User: The target is GTP cyclohydrolase I from a Patescibacteria bacterium, and the binder is a 70-residue miniprotein. Here are the sequences.
Target: MPKINQEKEKVVRNILKLIGENPYRAGLKDTPKRVVQMWKEIFRGYDPKLKPKLRTFLNGENGVAYNQMIVDSGYFFSYCEHHMVPFFGQYYFSYIPDKKIIGLSKIARVIDYYSARLQIQERLVKDAVDELEKALKPKGIGLWTSHYETALNNLLKLRLTCFSFEKFSS
Starting binder: MSYHERMAKSFAEQMKEFALMLDKHGYINLPQEILDLIDQALENIEKGNLEEAMKLNDEAFEKLWELMKQ

Backbone model:
């Protein structure tokens, strides 16, 4: 059942009027309702109830110890806080485990949660790394992102943000 | 220095520090080519050649990532 969102839908209708549209025309009649629902989904990173639960495992518990760097890559989809437009790309994650390891699907879920916000690339990386470092307490951890940007020479341009912690046992 | 120049410099410096740390502790065997690309990126930032610096950073990172996957 839909929630009563009359005030939220009115906000969207006012945006439509602001940009010069008629929010009551047939093609836009249901748009405010759909936009309000879309915002719940794409901005789910502001709901603390949806924060992924980061279950970790003891390294070596199943007879296999991970002493090497663990790597993972995937995609992120976020929204630029300057203009509320999408920015998206790839992430590159690595850590050197100490006592704890984590399932790779949880890495993607953390990145997704912090991506589902109004963001800048640097904050997205910092937010995700801080959460994962707290859970894993690794010897080393890094997260890099790149995104599509139509700049310089009309080529696909990657902007990479790196955030690394040095935690090496002596 | 512009915002984008500061970001490109920070990226190159962090990549270099991270790569050297991985090499020092035996997690990768870091070829000089990657360090040269990073240093060239930093040199291009000093000269105001941001476009070339970003290309060099991207190339260095792609090579470093391929090592890290091994």
């Amino acid at each position: 059942m839909p929630k009563i969102n009359q005030e939220k839908e009115k906000v969207v209708r006012n945006i439509l009027k602001l940009i010069g549209e008629n929010p009551y025309r047939a093609g836009l009649k249901d748009t405010p309702k759909r936009v309000v629902q879309m915002w719940k989904e794409i901005f789910r990173g502001y709901d603390p109830k949806l924060k992924p639960k980061l279950r970790t495992f003891l390294n070596g518990e199943n007879g296999v110890a991970y002493n090497q760097m663990i790597v993972d890559s995937g995609y992120f989809f976020s929204y630029c806080e300057h203009h509320m437009v999408p920015f998206f790309g790839q992430y590159y994650f690595s850590y050197i485990p100490d006592k704890k390891i984590i399932g790779l699907s949880k890495i993607a879920r953390v990145i997704d949660y912090y991506s589902a916000r109004l963001q800048i690339q640097e904050r997205l990386v910092k937010d995700a790394v801080d959460e994962l470092e707290k859970a894993l307490k690794p010897k080393g951890i890094g997260l890099w992102t790149s995104h599509y940007e139509t700049a310089l020479n009309n080529l696909l341009k990657l902007r990479l943000t790196c955030f690394s912690f040095e935690k090496f046992s002596s | 220095m512009s915002y984008h120049e500061r970001m490109a410099k920070s990226f190159a410096e962090q990549m270099k520090e991270f790569a050297l740390m991985l090499d020092k502790h035996g997690y990768i065997n870091l070829p000089q080519e990657i360090l040269d690309l990073i240093d060239q990126a930093l040199e291009n930032i000093e000269k105001g050649n941001l476009e070339e610096a970003m290309k060099l950073n991207d190339e260095a990172f792609e090579k470093l990532w391929e090592l890290m996957k091994q």

Expert: Everything said here about structures and effects is a likely but unverified prediction from a structural model.

User: Round one, with the starting binder as the running best: leucine in place of Gln14, valine in place of Leu22 and lysine in place of Glu51. Does this variant hold on to the target more tightly?

Expert: Seemingly not; its predicted grip loosens, and the starting binder stays the running best. In helix 1, the binder's Gln14 lies lightly against the target's Cys162, Phe163 and Ser164, while Leu22 sits against the target's Met69. Glu51, in helix 3, has no steady contact. The model can't place the variant with confidence, so its new contacts are unknown. Valine's smaller side chain may cover Met69 less well, but the three mutations came together and none can be singled out.

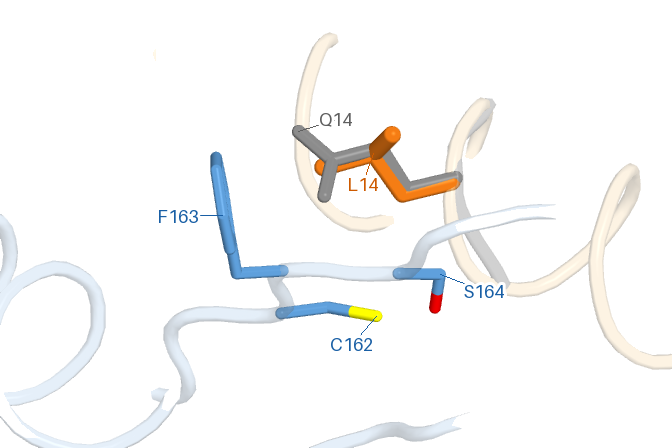
Leucine in place of the binder's Gln14, near the target's Cys162, Phe163 and Ser164, with the old side chain in gray, the new one in orange and the target's residues in blue. In every panel, a dashed line is a polar contact in that particular model; some don't hold up in repeat predictions, and the text doesn't count them.

User: Round two, again on the starting binder: tyrosine in place of Gln14, glutamate in place of Met21 and valine in place of Trp65. Is binding to the target worse or better?

Expert: Worse, by prediction, so the running best is unchanged. Met21 in helix 1 lies against the target's Glu166 and Phe168, and Trp65 in helix 3 covers the target's Val71, Asp72, Tyr92 and Phe93. Again the variant has no reliable placement. Two of the swaps look costly on paper: glutamate brings a negative charge beside Glu166, and valine is far smaller than tryptophan. Which of the three matters most can't be told from this round.

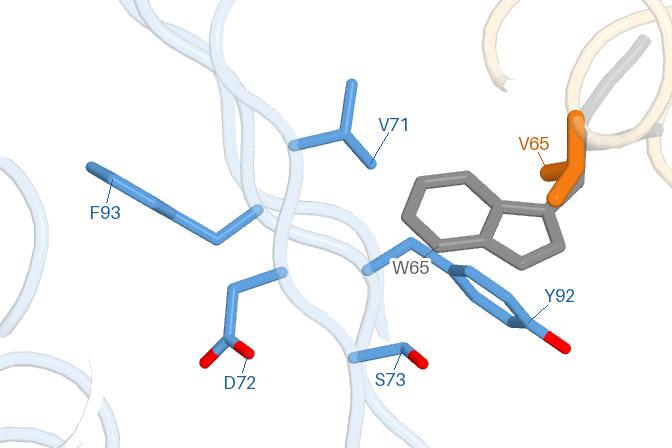
Valine in place of the binder's Trp65, near the target's Val71, Asp72, Ser73, Tyr92 and Phe93.

User: Round three is a single mutation, tyrosine in place of Phe11. If we swap it in, does the binder hold onto the target any differently?

Expert: Not really; the model rates it about the same, and the starting binder is kept. Phe11, in helix 1, touches the target's Trp144, Leu160 and Thr161. Tyrosine keeps Leu160 and Thr161 but loses Trp144. The two side chains differ by only one hydroxyl, which probably explains why so little changes.

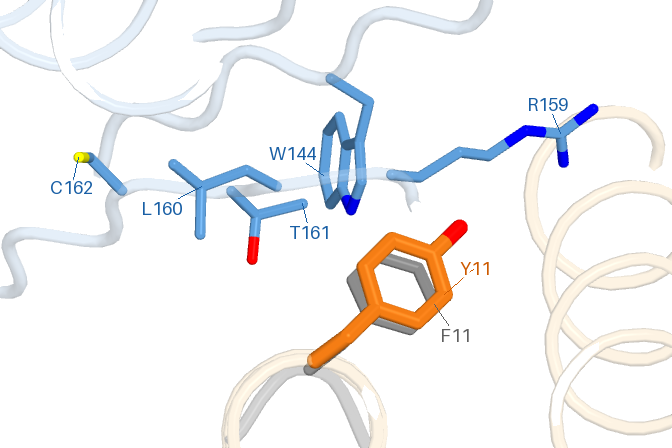
Tyrosine in place of the binder's Phe11, near the target's Trp144, Arg159, Leu160, Thr161 and Cys162.

User: Round four: tryptophan in place of Met21. What happens to affinity for the target?

Expert: Affinity is predicted to rise, and this variant becomes the running best. Met21 sits against the target's Glu166 and Phe168. Tryptophan at the same place in helix 1 shifts to the target's Ile96 and Lys167. A likely reason is its broad aromatic surface, which can cover both isoleucine and the long carbon chain of lysine.

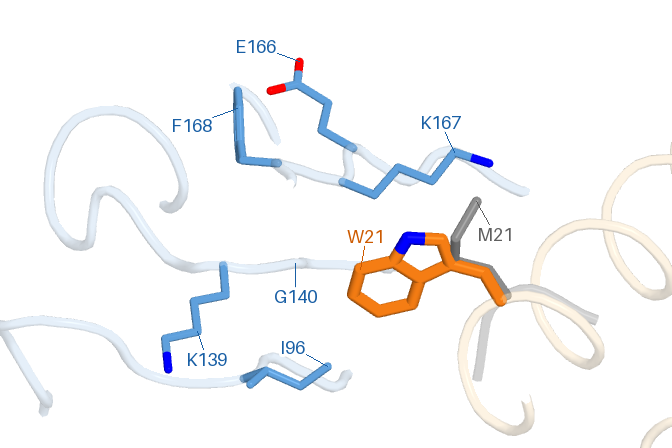
Tryptophan in place of the binder's Met21, near the target's Ile96, Lys139, Gly140, Glu166, Lys167 and Phe168.

User: Round five, now on the binder with Trp21: tryptophan in place of Gln14. Does that make it a weaker binder of the target?

Expert: Yes, weaker by prediction, and the mutation is dropped. The contacts don't explain it. Gln14 touches the target's Phe163, while Trp14 keeps that contact and adds Phe165. The binder's Phe18 and Trp21 also each pick up the target's Phe168. More contacts, then, need not mean a better predicted binder.

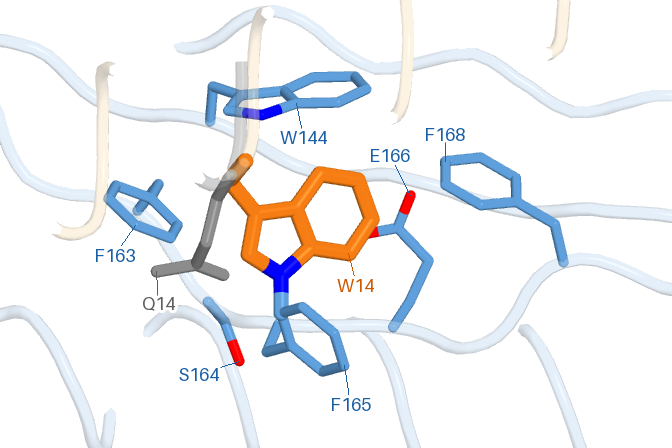
Tryptophan in place of the binder's Gln14, near the target's Trp144, Phe163, Ser164, Phe165, Glu166 and Phe168.

User: Round six: leucine in place of Glu17. Does this variant hold on to the target more tightly?

Expert: Seemingly not; its modelled grip loosens greatly, and the running best stays. Glu17, in helix 1, lies against the target's Phe165, with the target's Lys167 close by. The leucine variant can't be placed with confidence. Leucine would suit Phe165 well enough, so the loss may come from giving up a negative charge near a lysine.

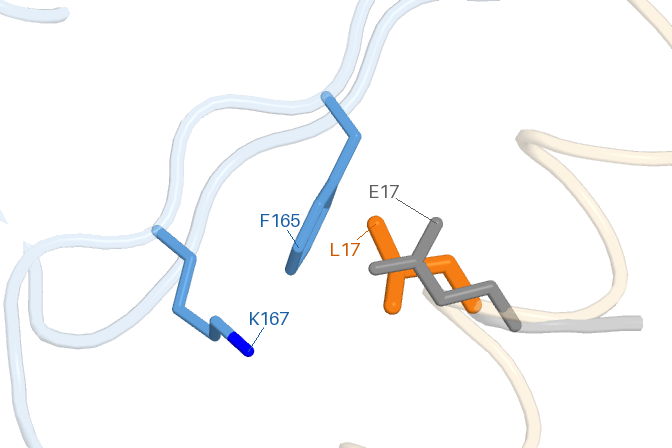
Leucine in place of the binder's Glu17, near the target's Phe165 and Lys167.

User: Round seven combines glutamine in place of His4, leucine in place of Trp21 and glycine in place of Glu66. Is binding to the target worse or better?

Expert: Worse, the model predicts, and the running best keeps all three original residues. His4, early in helix 1, touches the target's Leu158; Gln4 has no steady contact. Trp21 gives up Ile96 and Lys167, and Leu21 reaches only the target's Phe168. Glu66, in helix 3, makes no steady contact before or after. Leucine's smaller surface at position 21 is a plausible part of the loss, though the round doesn't isolate it.

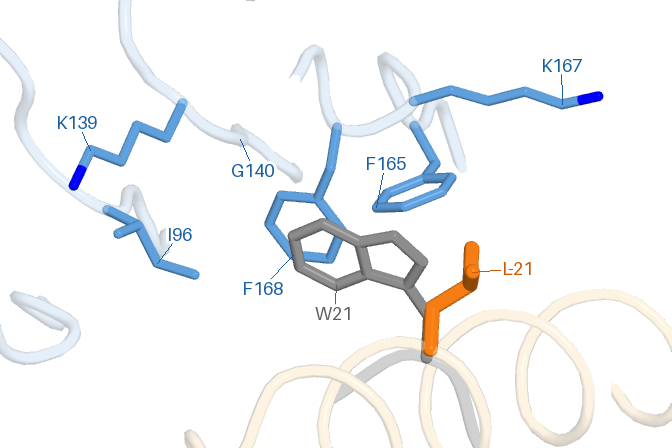
Leucine in place of the binder's Trp21, near the target's Ile96, Lys139, Gly140, Phe165, Lys167 and Phe168.

User: Round eight: tryptophan in place of Ile28. If we swap it in, does the binder hold onto the target any differently?

Expert: Yes, it is predicted to lose hold badly, and the mutation isn't carried forward. Ile28 is in the loop after helix 1 and only grazes the target's Met69. With tryptophan there, the model finds no dependable placement. The side chain may simply be too bulky for this spot.

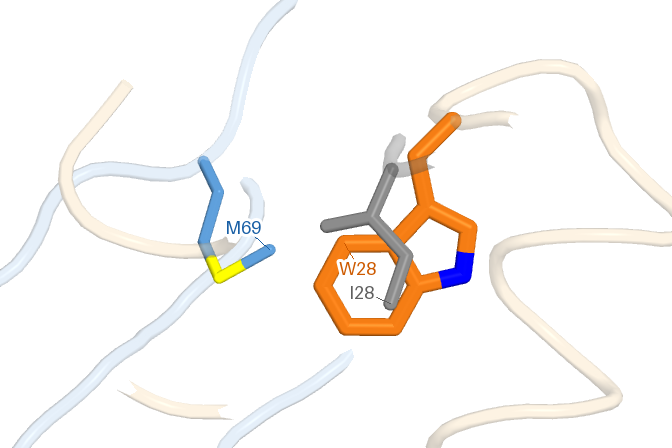
Tryptophan in place of the binder's Ile28, near the target's Met69.

User: Round nine: tryptophan in place of His4, tyrosine in place of Phe11 and leucine in place of Phe61. What happens to affinity for the target?

Expert: Affinity is expected to fall sharply, so the running best stands. Before the change, His4 touches the target's Leu158, Phe11 touches Trp144 and Thr161, and Phe61 in helix 3 touches Tyr92 and Trp144. The variant's pose is too uncertain to read. Tyr11 alone made little difference in round three, on the earlier background, so the trouble may lie with the other two or with the combination.

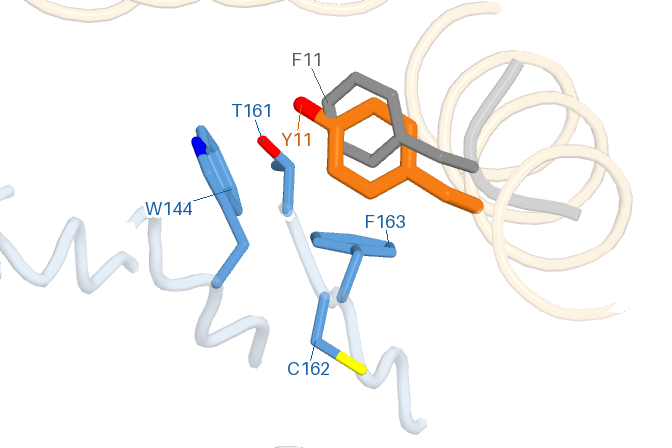
Tyrosine in place of the binder's Phe11, near the target's Trp144, Thr161, Cys162 and Phe163.

User: Round ten: methionine in place of Trp65. Does that make this a weaker binder of the target?

Expert: Yes, much weaker by prediction, and Trp65 stays. It covers the target's Val71, Asp72, Ser73, Tyr92 and Phe93, more residues than any other binder side chain discussed so far. Methionine is greasy but slimmer and not aromatic, which probably leaves much of that patch uncovered. The model has no confident placement for it.

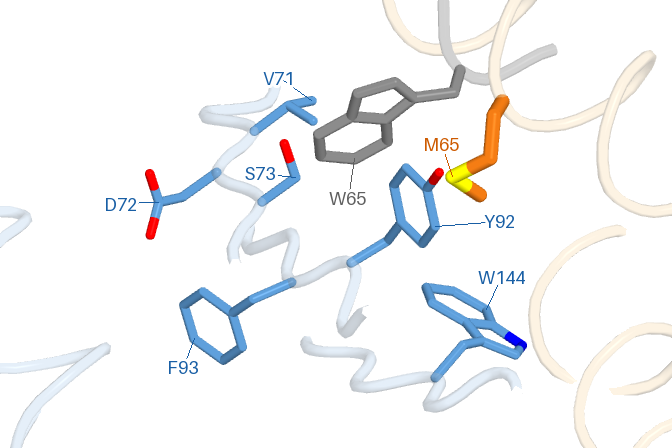
Methionine in place of the binder's Trp65, near the target's Val71, Asp72, Ser73, Tyr92, Phe93 and Trp144.

User: Round eleven: phenylalanine in place of Gln14, phenylalanine in place of Tyr27 and arginine in place of Glu62. Does this variant hold on to the target more tightly?

Expert: Seemingly not; its predicted grip is far looser, and the running best is unchanged. Gln14 touches the target's Phe163, Tyr27 in the loop touches Ile96, and Glu62 in helix 3 only brushes Arg159. Arginine at position 62 would set positive charge near positive charge, a possible contributor. The three arrive together and the pose is unreliable, so the blame can't be divided.

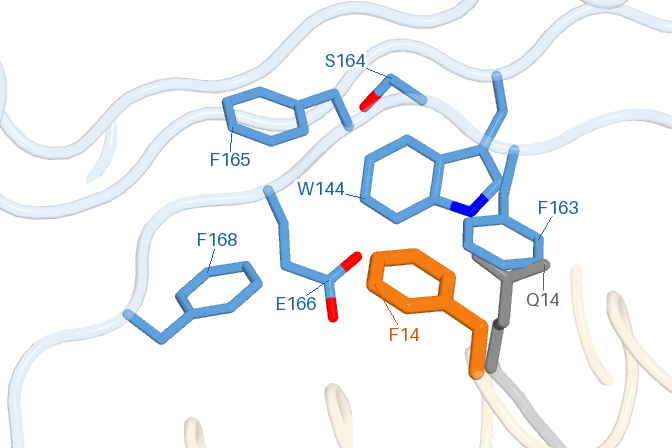
Phenylalanine in place of the binder's Gln14, near the target's Trp144, Phe163, Ser164, Phe165, Glu166 and Phe168.

User: Round twelve: alanine in place of Met54. Is binding to the target worse or better?

Expert: Neither; it is predicted to be about unchanged, and Met54 is kept. This residue, in helix 3, lies against the target's Lys157 and Leu158, and alanine is too short to keep a steady contact. Elsewhere, the binder's Tyr3 gains a hydrogen bond to the target's Glu122, which may offset the loss.

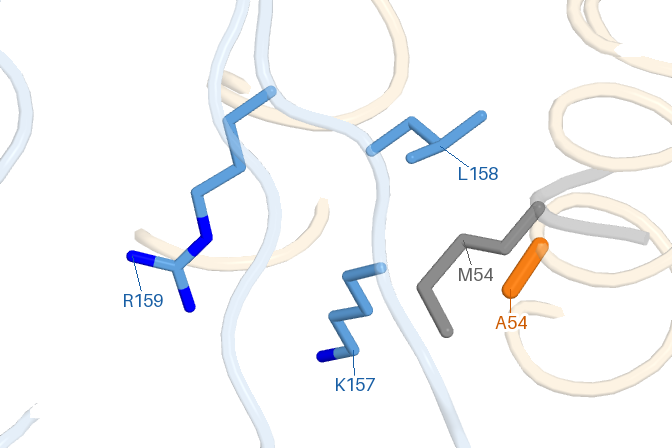
Alanine in place of the binder's Met54, near the target's Lys157, Leu158 and Arg159.

User: Round thirteen: phenylalanine in place of Tyr27, this time alone. If we swap it in, does the binder hold onto the target any differently?

Expert: Yes, it loses some hold by prediction, and Tyr27 stays. Both side chains rest on the target's Ile96. The variant even gains a hydrogen bond from Tyr3 to the target's Glu122 and a contact from Gln14 to Phe165. The listed contacts therefore don't account for the drop; the only thing removed is tyrosine's hydroxyl.

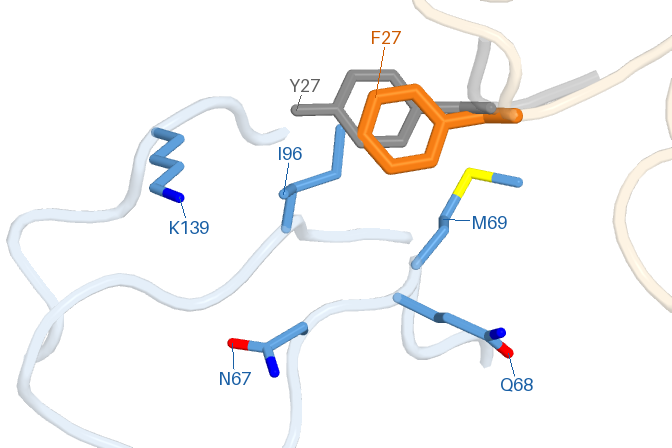
Phenylalanine in place of the binder's Tyr27, near the target's Asn67, Gln68, Met69, Ile96 and Lys139.

User: Round fourteen: phenylalanine in place of Trp65. What happens to affinity for the target?

Expert: Affinity is predicted to fall, so tryptophan remains. Phe65 still covers the target's Val71, Ser73 and Tyr92 but loses Asp72 and Phe93. It is aromatic, yet smaller, and that difference in size probably costs the contacts.

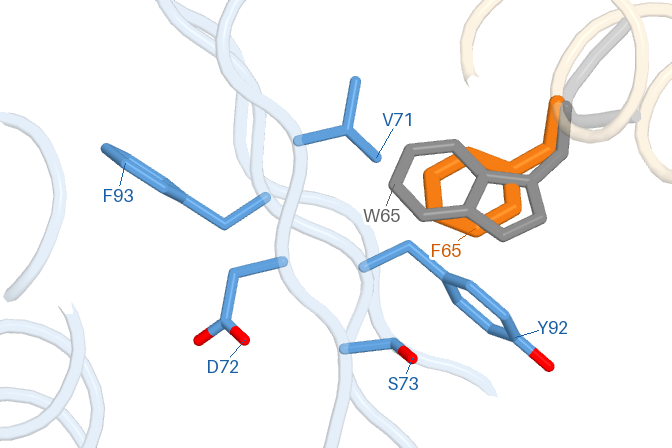
Phenylalanine in place of the binder's Trp65, with the old binder laid onto the new pose, near the target's Val71, Asp72, Ser73, Tyr92 and Phe93.

User: Round fifteen: leucine in place of His4. Does that make this a weaker binder of the target?

Expert: Yes, weaker in the model's estimate, and His4 is kept. Leucine holds the contact with the target's Leu158 and adds Leu160, so the contacts give no reason for the loss.

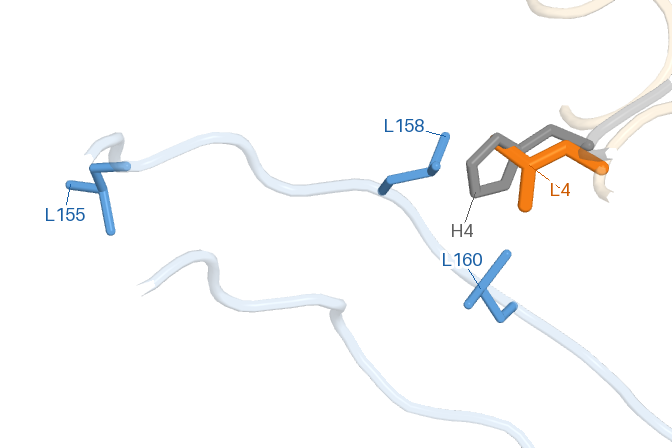
Leucine in place of the binder's His4, near the target's Leu155, Leu158 and Leu160.

User: Round sixteen: alanine in place of Phe61. Does this variant hold on to the target more tightly?

Expert: Seemingly yes, by prediction, and it becomes the running best. Phe61 touches the target's Tyr92 and Trp144; Ala61 keeps only Trp144. Other binder residues gain, though: Phe11 reaches the target's Cys162, Phe18 reaches Gly142 and Met54 reaches Arg159. The smaller side chain may let the helices settle closer to the target.

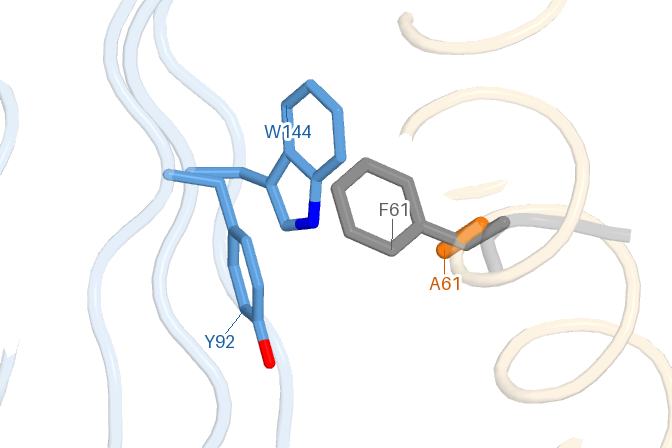
Alanine in place of the binder's Phe61, near the target's Tyr92 and Trp144.

User: Round seventeen, on the binder with Trp21 and Ala61: lysine in place of Tyr3, asparagine in place of Gln14 and tryptophan in place of Phe18. Is binding to the target worse or better?

Expert: Better, by prediction, and all three are carried forward. Tyr3 gives up its hydrogen bond to the target's Glu122, and Lys3 only skims His82. Asn14 keeps the hydrogen bond to the backbone of the target's Phe163 and touches both Phe163 and Phe165. The widest change is at position 18 in helix 1: Phe18 touches Gly142, Phe163 and Phe165, while Trp18 adds Ile96, Gly140, Ile141 and Lys167, plus a hydrogen bond to Ser94. Tryptophan's larger surface is a likely help, but the round doesn't separate the three.

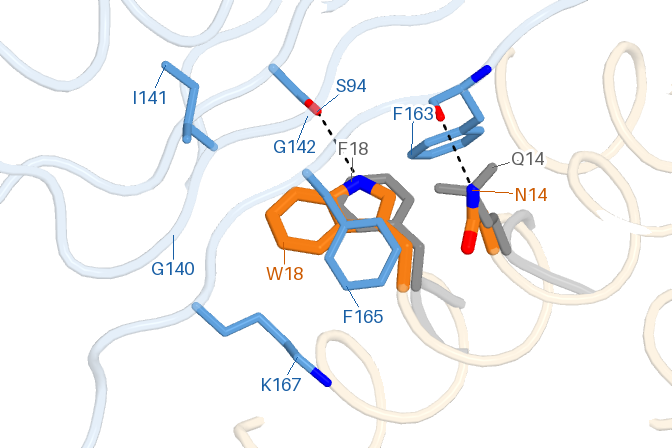
Tryptophan in place of the binder's Phe18 and asparagine in place of its Gln14, near the target's Ser94, Gly140, Ile141, Gly142, Phe163, Phe165 and Lys167.

User: Round eighteen: aspartate in place of Tyr27. If we swap it in, does the binder hold onto the target any differently?

Expert: Yes, it is predicted to lose hold badly, and Tyr27 stays. The tyrosine rests on the target's Ile96. Aspartate is small and charged, a poor match for a greasy isoleucine, and the model can't place the variant reliably.

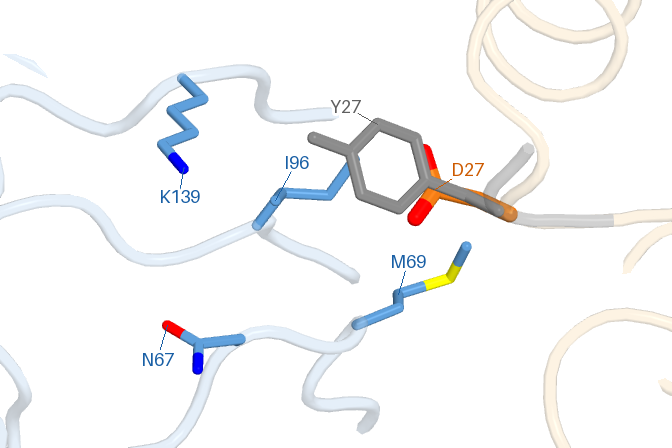
Aspartate in place of the binder's Tyr27, near the target's Asn67, Met69, Ile96 and Lys139.

User: Which design is the overall best, and what does this target want from a binder?

Expert: The best is the round-seventeen design, predicted to bind far better than the start, with Lys3, Asn14, Trp18, Trp21 and Ala61.
Final binder: MSKHERMAKSFAENMKEWALWLDKHGYINLPQEILDLIDQALENIEKGNLEEAMKLNDEAAEKLWELMKQ

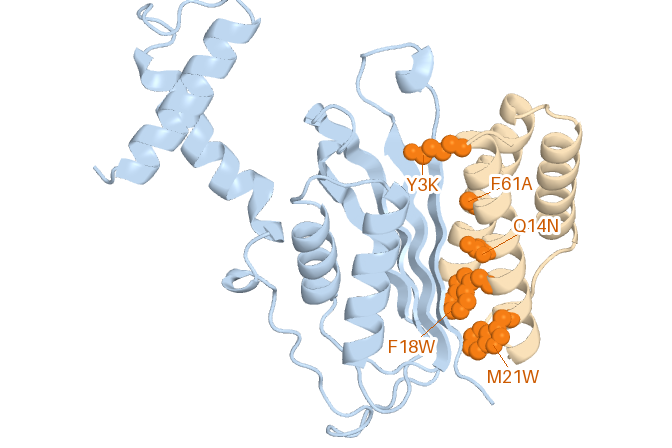
The whole final complex, with the target in pale blue, the binder in pale orange and the side chains that differ from the start as orange spheres.

The predictions favor large aromatics at three positions. Trp65 covers the target's patch from Val71 to Ser73 with Tyr92 and Phe93; phenylalanine and methionine each do worse alone, and valine does worse in a group. Trp21 and Trp18 cover the strands around Ile96, Gly140 and Lys167, though Trp18's benefit is not isolated.

Polar groups matter too. Glu17 forms a modelled salt bridge with the target's Lys167, and leucine there is very costly. Position 14 seems to want a small polar side chain that bonds to the backbone of Phe163: tryptophan fails alone, and leucine, tyrosine and phenylalanine appear only in losing groups. Tyr27 should stay tyrosine, and His4 looks best left alone.

Bulk is not always welcome. Alanine beats phenylalanine at position 61, and tryptophan at position 28 is very costly. Positions 11 and 54 look more forgiving, at least toward tyrosine and alanine respectively, as tested before the later changes. Above all, the predictions advise against trading Trp65 for anything smaller, putting a charge at position 27 or removing the one at Glu17.